# Reading a nanobody interface with a DUF2835 protein, swap by swap

The target was a DUF2835 family protein from Pseudomonadota: MQRHRFSIDISADTFLRYYRGVASAVIVRGEDGRTIQLPAKHFRPFVTAAGVSGRFELLLDANGKLIELRRL

The starting binder was a 118-residue nanobody (VHH): EVQLVESGGGLVQPGGSLTLSCAASGFTIIDNGLAWYRQAPGKKRELVAGVNSNDGTEYMDSVKGRFTISRDNAKNSVYLQMNSLRAEDTAVYYCAALDLGGLPLLYWGQGTLVTVSS

Predicted structure:
Amino acid sequence: MQRHRFSIDISADTFLRYYRGVASAVIVRGEDGRTIQLPAKHFRPFVTAAGVSGRFELLLDANGKLIELRRL
Amino acid sequence: EVQLVESGGGLVQPGGSLTLSCAASGFTIIDNGLAWYRQAPGKKRELVAGVNSNDGTEYMDSVKGRFTISRDNAKNSVYLQMNSLRAEDTAVYYCAALDLGGLPLLYWGQGTLVTVSS
Repeated sequence: MQRHRFSIDISADTFLRYYRGVASAVIVRGEDGRTIQLPAKHFRPFVTAAGVSGRFELLLDANGKLIELRRL
Repeated sequence: EVQLVESGGGLVQPGGSLTLSCAASGFTIIDNGLAWYRQAPGKKRELVAGVNSNDGTEYMDSVKGRFTISRDNAKNSVYLQMNSLRAEDTAVYYCAALDLGGLPLLYWGQGTLVTVSS
């Protein structure tokens, strides 16, 4: 089990650009400096019409599969 | 055809209250992000309040404690309760929806005018 924390602050237009992109993924930098590419669909529950912002925790299994994305 | 239709605007005295409504058609709001924006003459459109599909909310600082955003999924509608209104709240208020379903798009209503004046 891997645990990563990161912050994002992106507008609705920026989120749509990620969502519509070929990979349909958001690229974030963890607090430990690592870059994480995460499917944008996982952010849907946290998005308003202004975009998405906040500090998040990402839990992955041993194979790097998403277990949970939650807002801190 | 996607539509957002705002209503409830009008003339109100300072300290008064108004409830704005936004009825959505052509998509369901249940899984989507929603917001109210406003634009006063000669100013840029600014975020007033937002709500996500988990009912998490955000507010601009000047309206915290006075305005409440809410939604009713059964009526496919979003609301803005505005209390303790001030002259500075005078603006056209716009409903917005970030629809991430079929064709991901940001939709806007036509706006409803709120005038706060003695």

The site on the target included two helical patches, one bearing Ala12, Phe15, Leu16, Tyr19 and Arg20, the other Arg44, Pro45 and Phe46. A loop continued through Val47, Thr48, Ala49 and Ala50, with the strand residues Ser53 and Arg71 nearby. Numbering is sequential along each chain and follows no antibody scheme.

At the start, the binder's third complementarity-determining region (CDR3) laid Leu98, Leu100, Pro104 and Leu106 across the helical patches and loop. CDR2 met the target from Pro45 to Thr48, while Ala35 in CDR1 and framework Leu47 rested on target Ala49 and Ala50, respectively.

All structures and changes in binding described here were computed, not measured.

## N54W

The N54W swap in CDR2 was predicted to weaken binding. Binder Asn54 had rested against target Pro45, and with tryptophan there the nanobody could not be placed reliably. The large ring may have been hard to accommodate beside the proline. The starting sequence remained the best design so far.

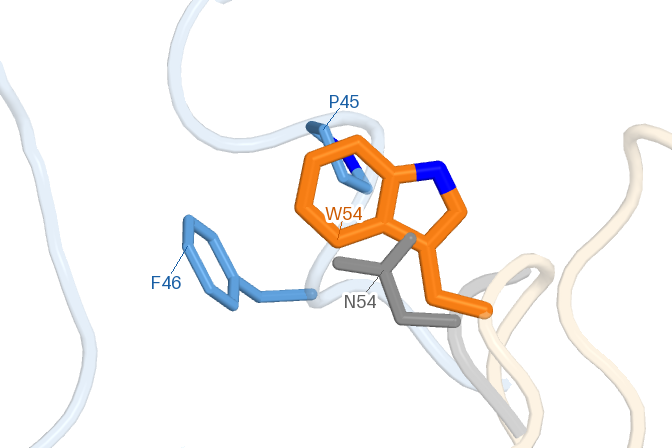
N54W near target Pro45 and Phe46, with the old side chain in gray, the new one in orange and target residues in blue. In every panel, a dashed line is a polar contact in that particular model; the text counts only contacts that most of the models share.

## S53Y + N54V

Computed binding went down with S53Y + N54V, and the pair was dropped. Binder Ser53 had only grazed target Arg44, Pro45 and Val47, next to the Asn54 contact with Pro45. The mutant had no dependable bound structure, so the loss could have come from the bulky tyrosine, the branched valine or both.

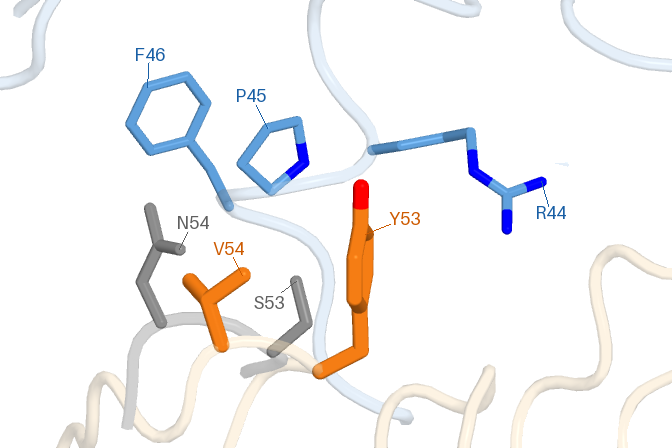
S53Y + N54V beside target Arg44, Pro45 and Phe46.

## V51Y

V51Y left predicted binding about the same and was not kept. In CDR2, Val51 had brushed target Val47 and Thr48, whereas Tyr51 made a backbone hydrogen bond to Thr48. Among other shifts, binder Tyr37 and Leu100 gained hydrogen bonds to target Ala49 and Arg44, respectively. Against that, binder Asn52 lost its packing against Pro45 and Phe46, and Glu58 its hydrogen bond to Thr48. These gains and losses may have cancelled out.

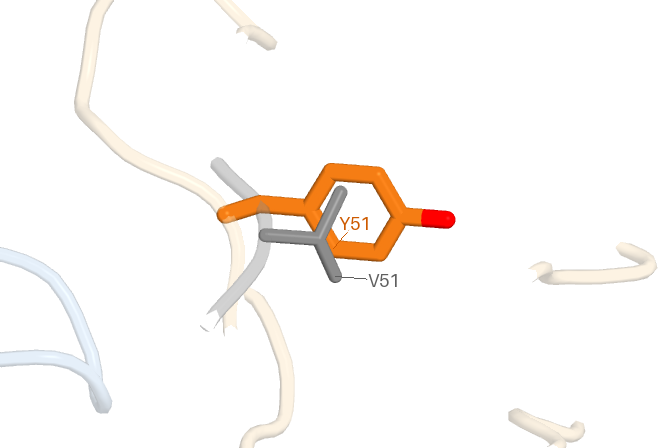
V51Y, with the old binder laid onto the new pose and no target residue close enough to draw.

## L105R

The CDR3 swap L105R was expected to enhance affinity greatly, and this mutant became the best design so far. Both leucine and arginine made only glancing contact with target Leu16 and Arg20, so the contacts did not explain the gain. One possibility is that a charged side chain suited a position with little packing to offer a hydrophobic one.

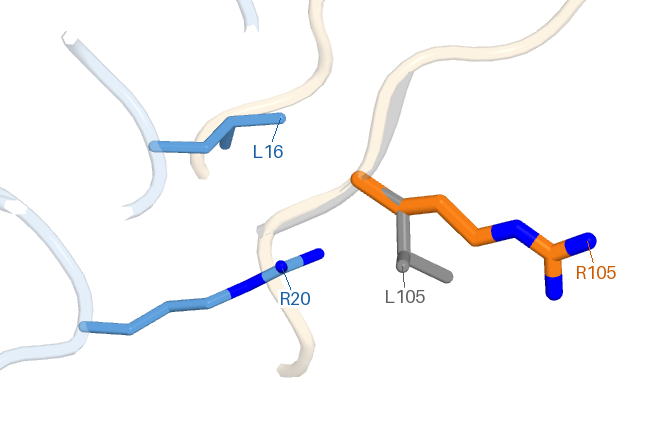
L105R with target Leu16 and Arg20.

## G50Y

G50Y was predicted to diminish binding sharply and was discarded. Binder Gly50, in CDR2, had lightly touched target Thr48, and the tyrosine mutant found no convincing fit. Glycine takes up almost no room, so an aromatic ring here probably crowded either the target loop or the binder's own neighboring residues.

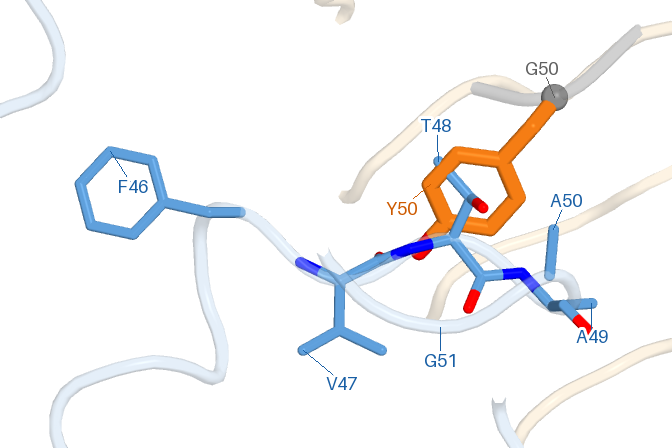
G50Y laid onto the earlier design's pose, alongside target residues Phe46 to Gly51.

## L100D

With L100D, computed binding went down steeply, so leucine stayed. From CDR3, Leu100 had packed against target Phe15, Tyr19 and Arg44, with backbone hydrogen bonds to the last two. Aspartate still touched Tyr19 and Arg44 and formed a salt bridge with the arginine, but lost Phe15 and both backbone bonds. The charge pair apparently could not repay those losses and the cost of putting a carboxylate among aromatic rings.

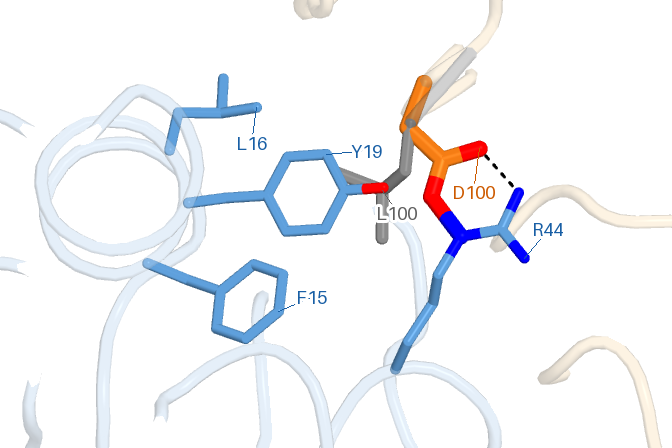
L100D among target Phe15, Leu16, Tyr19 and Arg44.

## A35N + L100R

A35N + L100R was expected to reduce affinity greatly, and neither swap was retained. Binder Ala35 had sat against target Ala49, and Leu100 against Phe15, Tyr19 and Arg44. The mutant's placement was too uncertain to assign new contacts. Both swaps made a nonpolar contact residue polar, and Arg100 may also have been repelled by target Arg44, but their effects could not be separated.

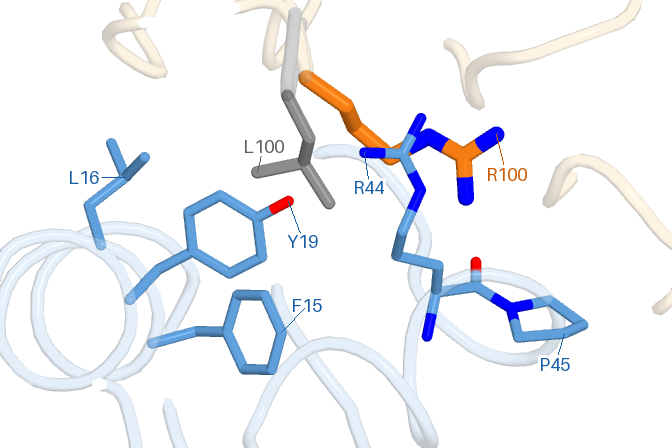
L100R laid onto the earlier design's pose, with target Phe15, Leu16, Tyr19, Arg44 and Pro45.

## P104V

Predicted binding hardly moved with P104V, and proline was retained. At this CDR3 position, valine reproduced both the packing against target Tyr19 and the backbone hydrogen bond to Arg20. Neither interaction seemed to require the proline ring, which is reasonable for a main-chain bond and a simple nonpolar contact.

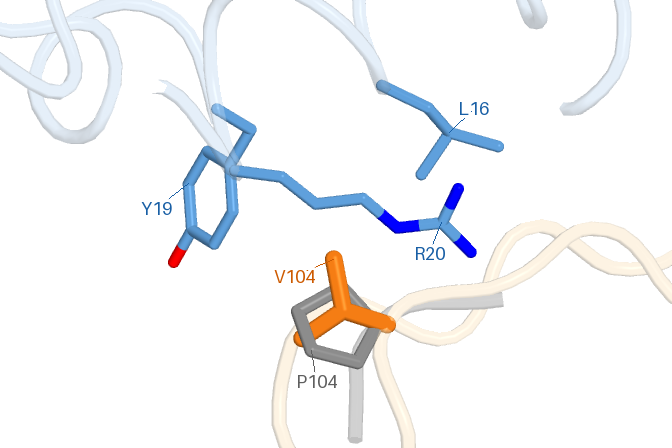
P104V next to target Leu16, Tyr19 and Arg20.

## G33A + L98V

The G33A + L98V mutant was predicted to weaken binding severely and was set aside. Gly33 in CDR1 had skimmed target Val47, Thr48 and Ala49, while Leu98 in CDR3 had pressed against Leu16, Val47 and Ala49. No trustworthy complex emerged afterward. An added methyl group could have crowded the target loop, or the shorter valine could have fallen short of its partners.

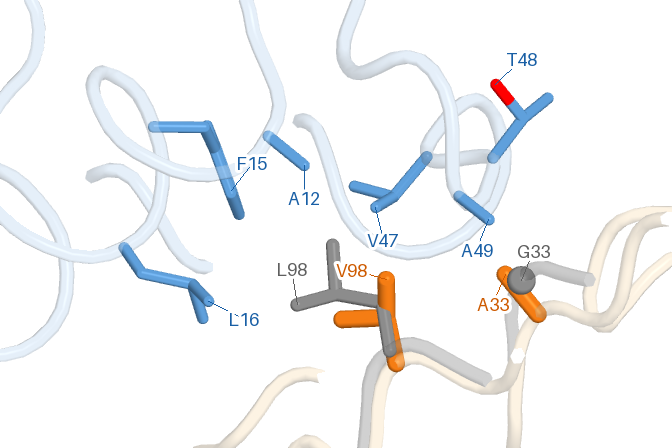
G33A + L98V with target Ala12, Phe15, Leu16, Val47, Thr48 and Ala49.

## G33N + R105K

Computed binding went far down for G33N + R105K, leaving the best design so far unchanged. Binder Gly33 had lain lightly along the target loop, and Arg105 near target Leu16 and Arg20. The mutant's binding mode was unresolved. Lysine preserved the positive charge, which made added bulk at position 33 the likelier culprit, although neither swap was tested alone.

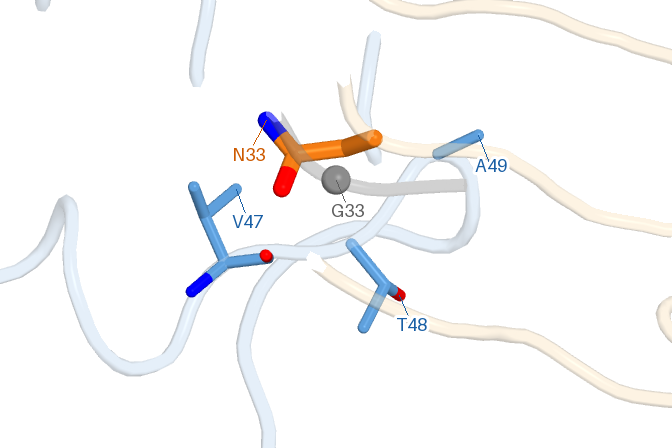
G33N beside target Val47, Thr48 and Ala49.

## E58W

E58W was expected to reduce affinity markedly and was rejected. Glu58 in CDR2 had formed a hydrogen bond with target Thr48, and the tryptophan mutant lacked a well-defined position on the target. Replacing a flexible carboxylate with a rigid ring probably removed a useful hydrogen-bond acceptor while adding awkward bulk.

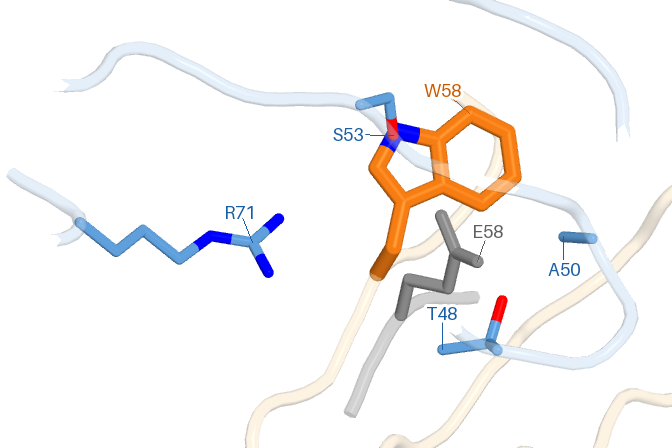
E58W with target Thr48, Ala50, Ser53 and Arg71.

## N52A + S53I

Together, N52A + S53I were predicted to strengthen binding, and both joined L105R in the best design so far. In CDR2, Ala52 kept the contact that Asn52 had made with target Phe46 but gave up Pro45. Where Ser53 had made only faint contact, Ile53 packed against target Arg44 and Pro45 and formed a backbone-to-backbone hydrogen bond with Val47.

Elsewhere, binder Asp31 gained packing and a salt bridge with target Arg44, and Asn54 gained a main-chain bond with Pro45, though Leu106 lost target Ala12. A smaller residue beside a more hydrophobic one may have let CDR2 settle closer, but the credit belonged to the pair.

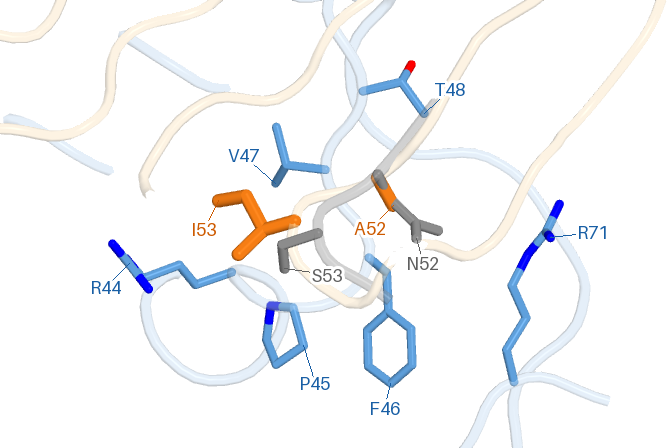
N52A + S53I against target residues Arg44 to Thr48 and Arg71.

## L103S

L103S made little difference to computed binding and was not adopted. Neither leucine nor serine had a persistent target contact at this CDR3 position. That probably explained why so large a change in size and polarity was tolerated right beside an interface residue.

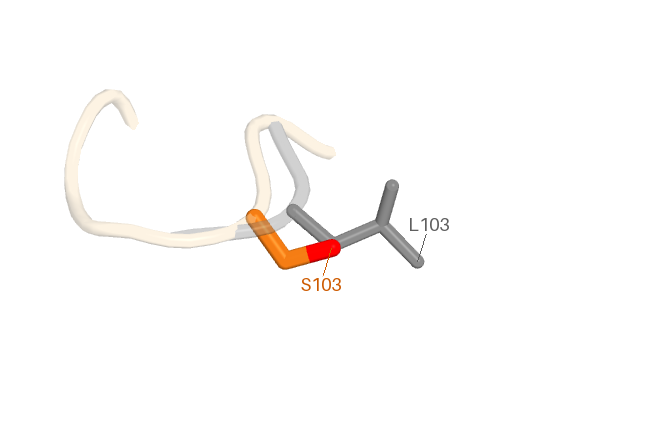
L103S, with no target residue near enough to be shown.

## I53V + P104L

Expected affinity stayed about level with I53V + P104L, so Ile53 and Pro104 remained. Binder Val53 kept the packing against target Arg44 and Pro45 and the main-chain bond with Val47, adding another with Pro45. Leu104, like the proline it replaced, touched target Tyr19 and Arg20 and held the backbone bond to Arg20. Binder Asp31 lost its packing against Arg44, but overall these nonpolar replacements appeared to do much the same jobs.

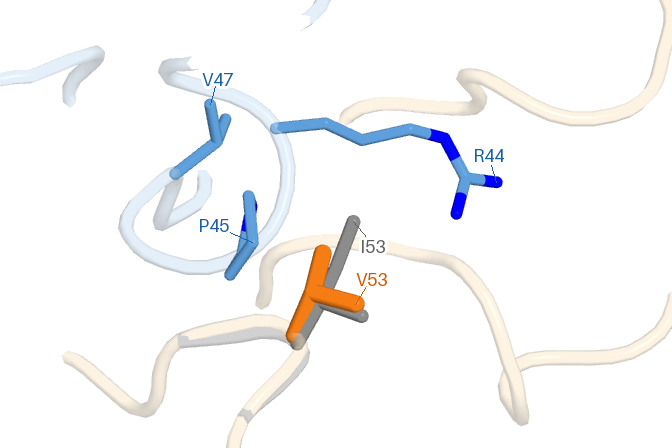
I53V with target Arg44, Pro45 and Val47.

## N32A

The CDR1 swap N32A was predicted to boost binding and was carried into the best design so far. Neither Asn32 nor Ala32 touched the target steadily, so the effect was presumably indirect. A main-chain hydrogen bond with target Ala49 moved from binder Leu34 to Gly33. Binder Leu106 regained target Ala12, while Leu98 lost Ala49. Alanine may have altered how CDR1 lined up with the target loop.

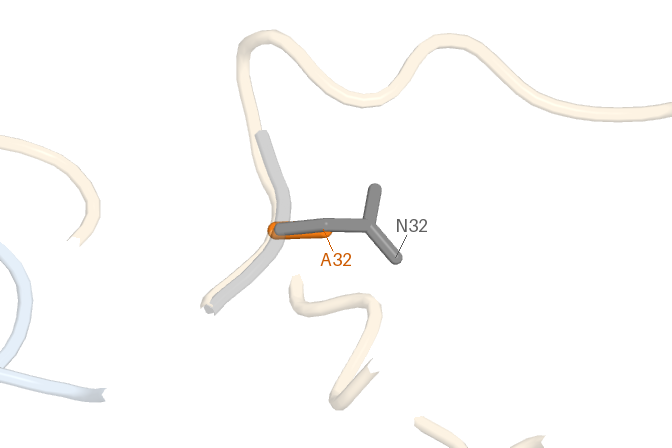
N32A, with no target residue within drawing distance.

## L100Y

L100Y was predicted to diminish binding greatly and was not kept. Tyrosine touched the same target residues as leucine: Phe15, Tyr19, Arg44 and Val47. However, binder Leu98 and Leu106 both lost target Ala12, even as Glu58 gained a salt bridge with target Arg71. The larger ring may have displaced the rest of CDR3. As with L100D, a new salt bridge did not ensure a better prediction.

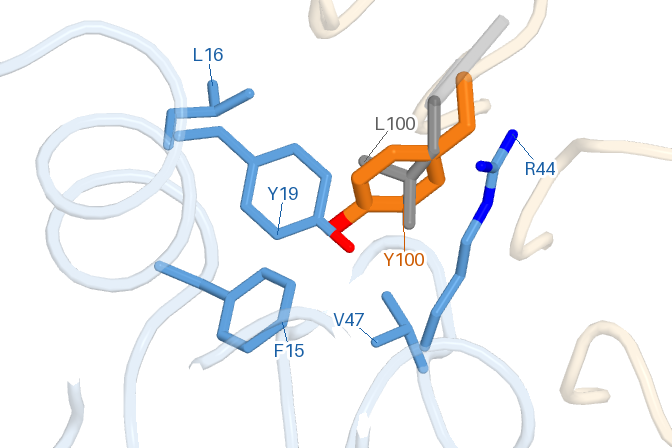
L100Y among target Phe15, Leu16, Tyr19, Arg44 and Val47.

## P104W + L106W

For P104W + L106W, computed binding went down, and both swaps were dropped. Binder Trp104 kept proline's contacts and added packing against target Arg20. Trp106 exchanged leucine's contact with target Ala12 for a hydrogen bond to the Ala49 backbone. Meanwhile, binder Gly33 lost its own bond with Ala49, and Leu100 its packing against Arg44. The added bulk in CDR3 may have disturbed these neighbors, though neither ring could be blamed alone.

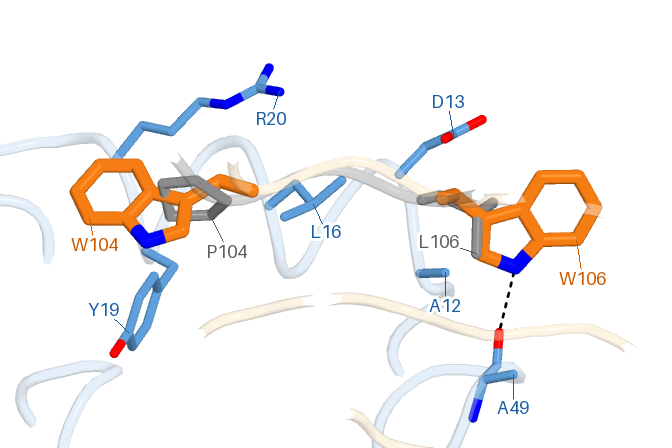
P104W + L106W with target Ala12, Asp13, Leu16, Tyr19, Arg20 and Ala49.

## G33M

G33M was expected to reduce affinity sharply, so glycine stayed. Binder Gly33 had shared a backbone hydrogen bond with target Ala49, and the methionine mutant gave no credible bound arrangement. Such a close approach probably left no room for a side chain, a reading that also fit the double mutants containing G33A and G33N.

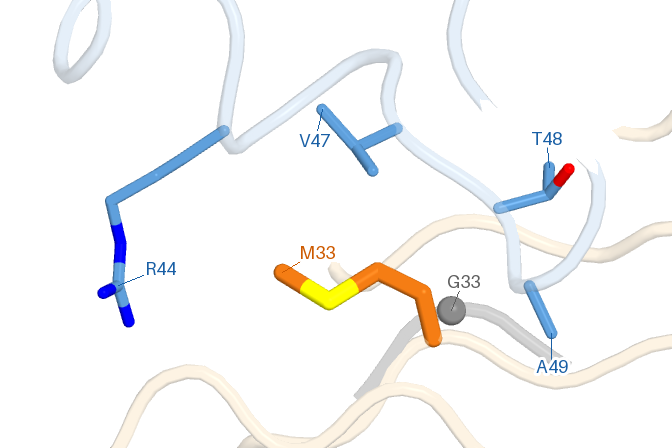
G33M near target Arg44, Val47, Thr48 and Ala49.

## N32A + N52A + S53I + L105R

The best design overall had this sequence: EVQLVESGGGLVQPGGSLTLSCAASGFTIIDAGLAWYRQAPGKKRELVAGVAINDGTEYMDSVKGRFTISRDNAKNSVYLQMNSLRAEDTAVYYCAALDLGGLPRLYWGQGTLVTVSS

It carried N32A + N52A + S53I + L105R and was predicted to bind far more strongly than the start, with a confidently modelled interface.

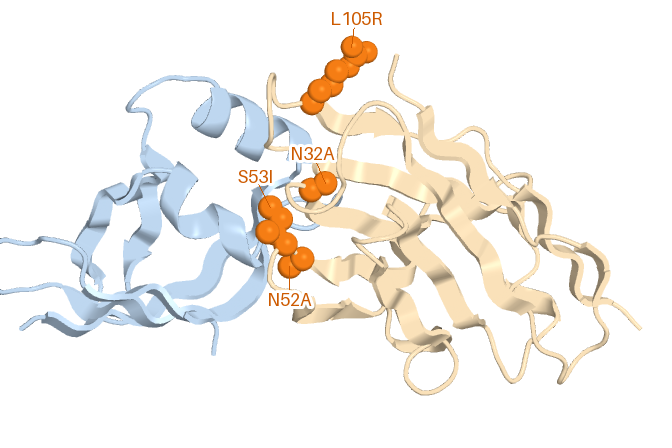
The whole final complex, with the target in pale blue, the binder in pale orange and side chains that differ from the start as orange spheres.

## What this target wants from a binder

The predictions favored a nonpolar CDR3 face: Leu98 on target Ala12, Leu16 and Val47, Leu106 on Ala12, and Leu100 among Phe15, Tyr19, Arg44 and Val47. At binder position 100, leucine was strongly preferred to aspartate or tyrosine. Position 104 accepted proline, valine or, in a double mutant, leucine against target Tyr19. Arginine was much preferred to leucine at 105, for reasons the contacts did not reveal.

Along target Arg44 to Ala50, the predictions favored close backbone pairing, with small binder residues at Ala32, Gly33, Ala35, Gly50 and Ala52 and a branched nonpolar residue at 53. Binder Asn54 lay against target Pro45 and Leu47 against Ala50. Asp31 supplied a salt bridge to target Arg44, and Glu58 hydrogen bonds to target Thr48 and Ser53.

They argued against a side chain at binder position 33, large aromatic rings at 50, 54, 58 or 100, paired tryptophans at 104 and 106, and giving up well-fitted nonpolar packing for a salt bridge.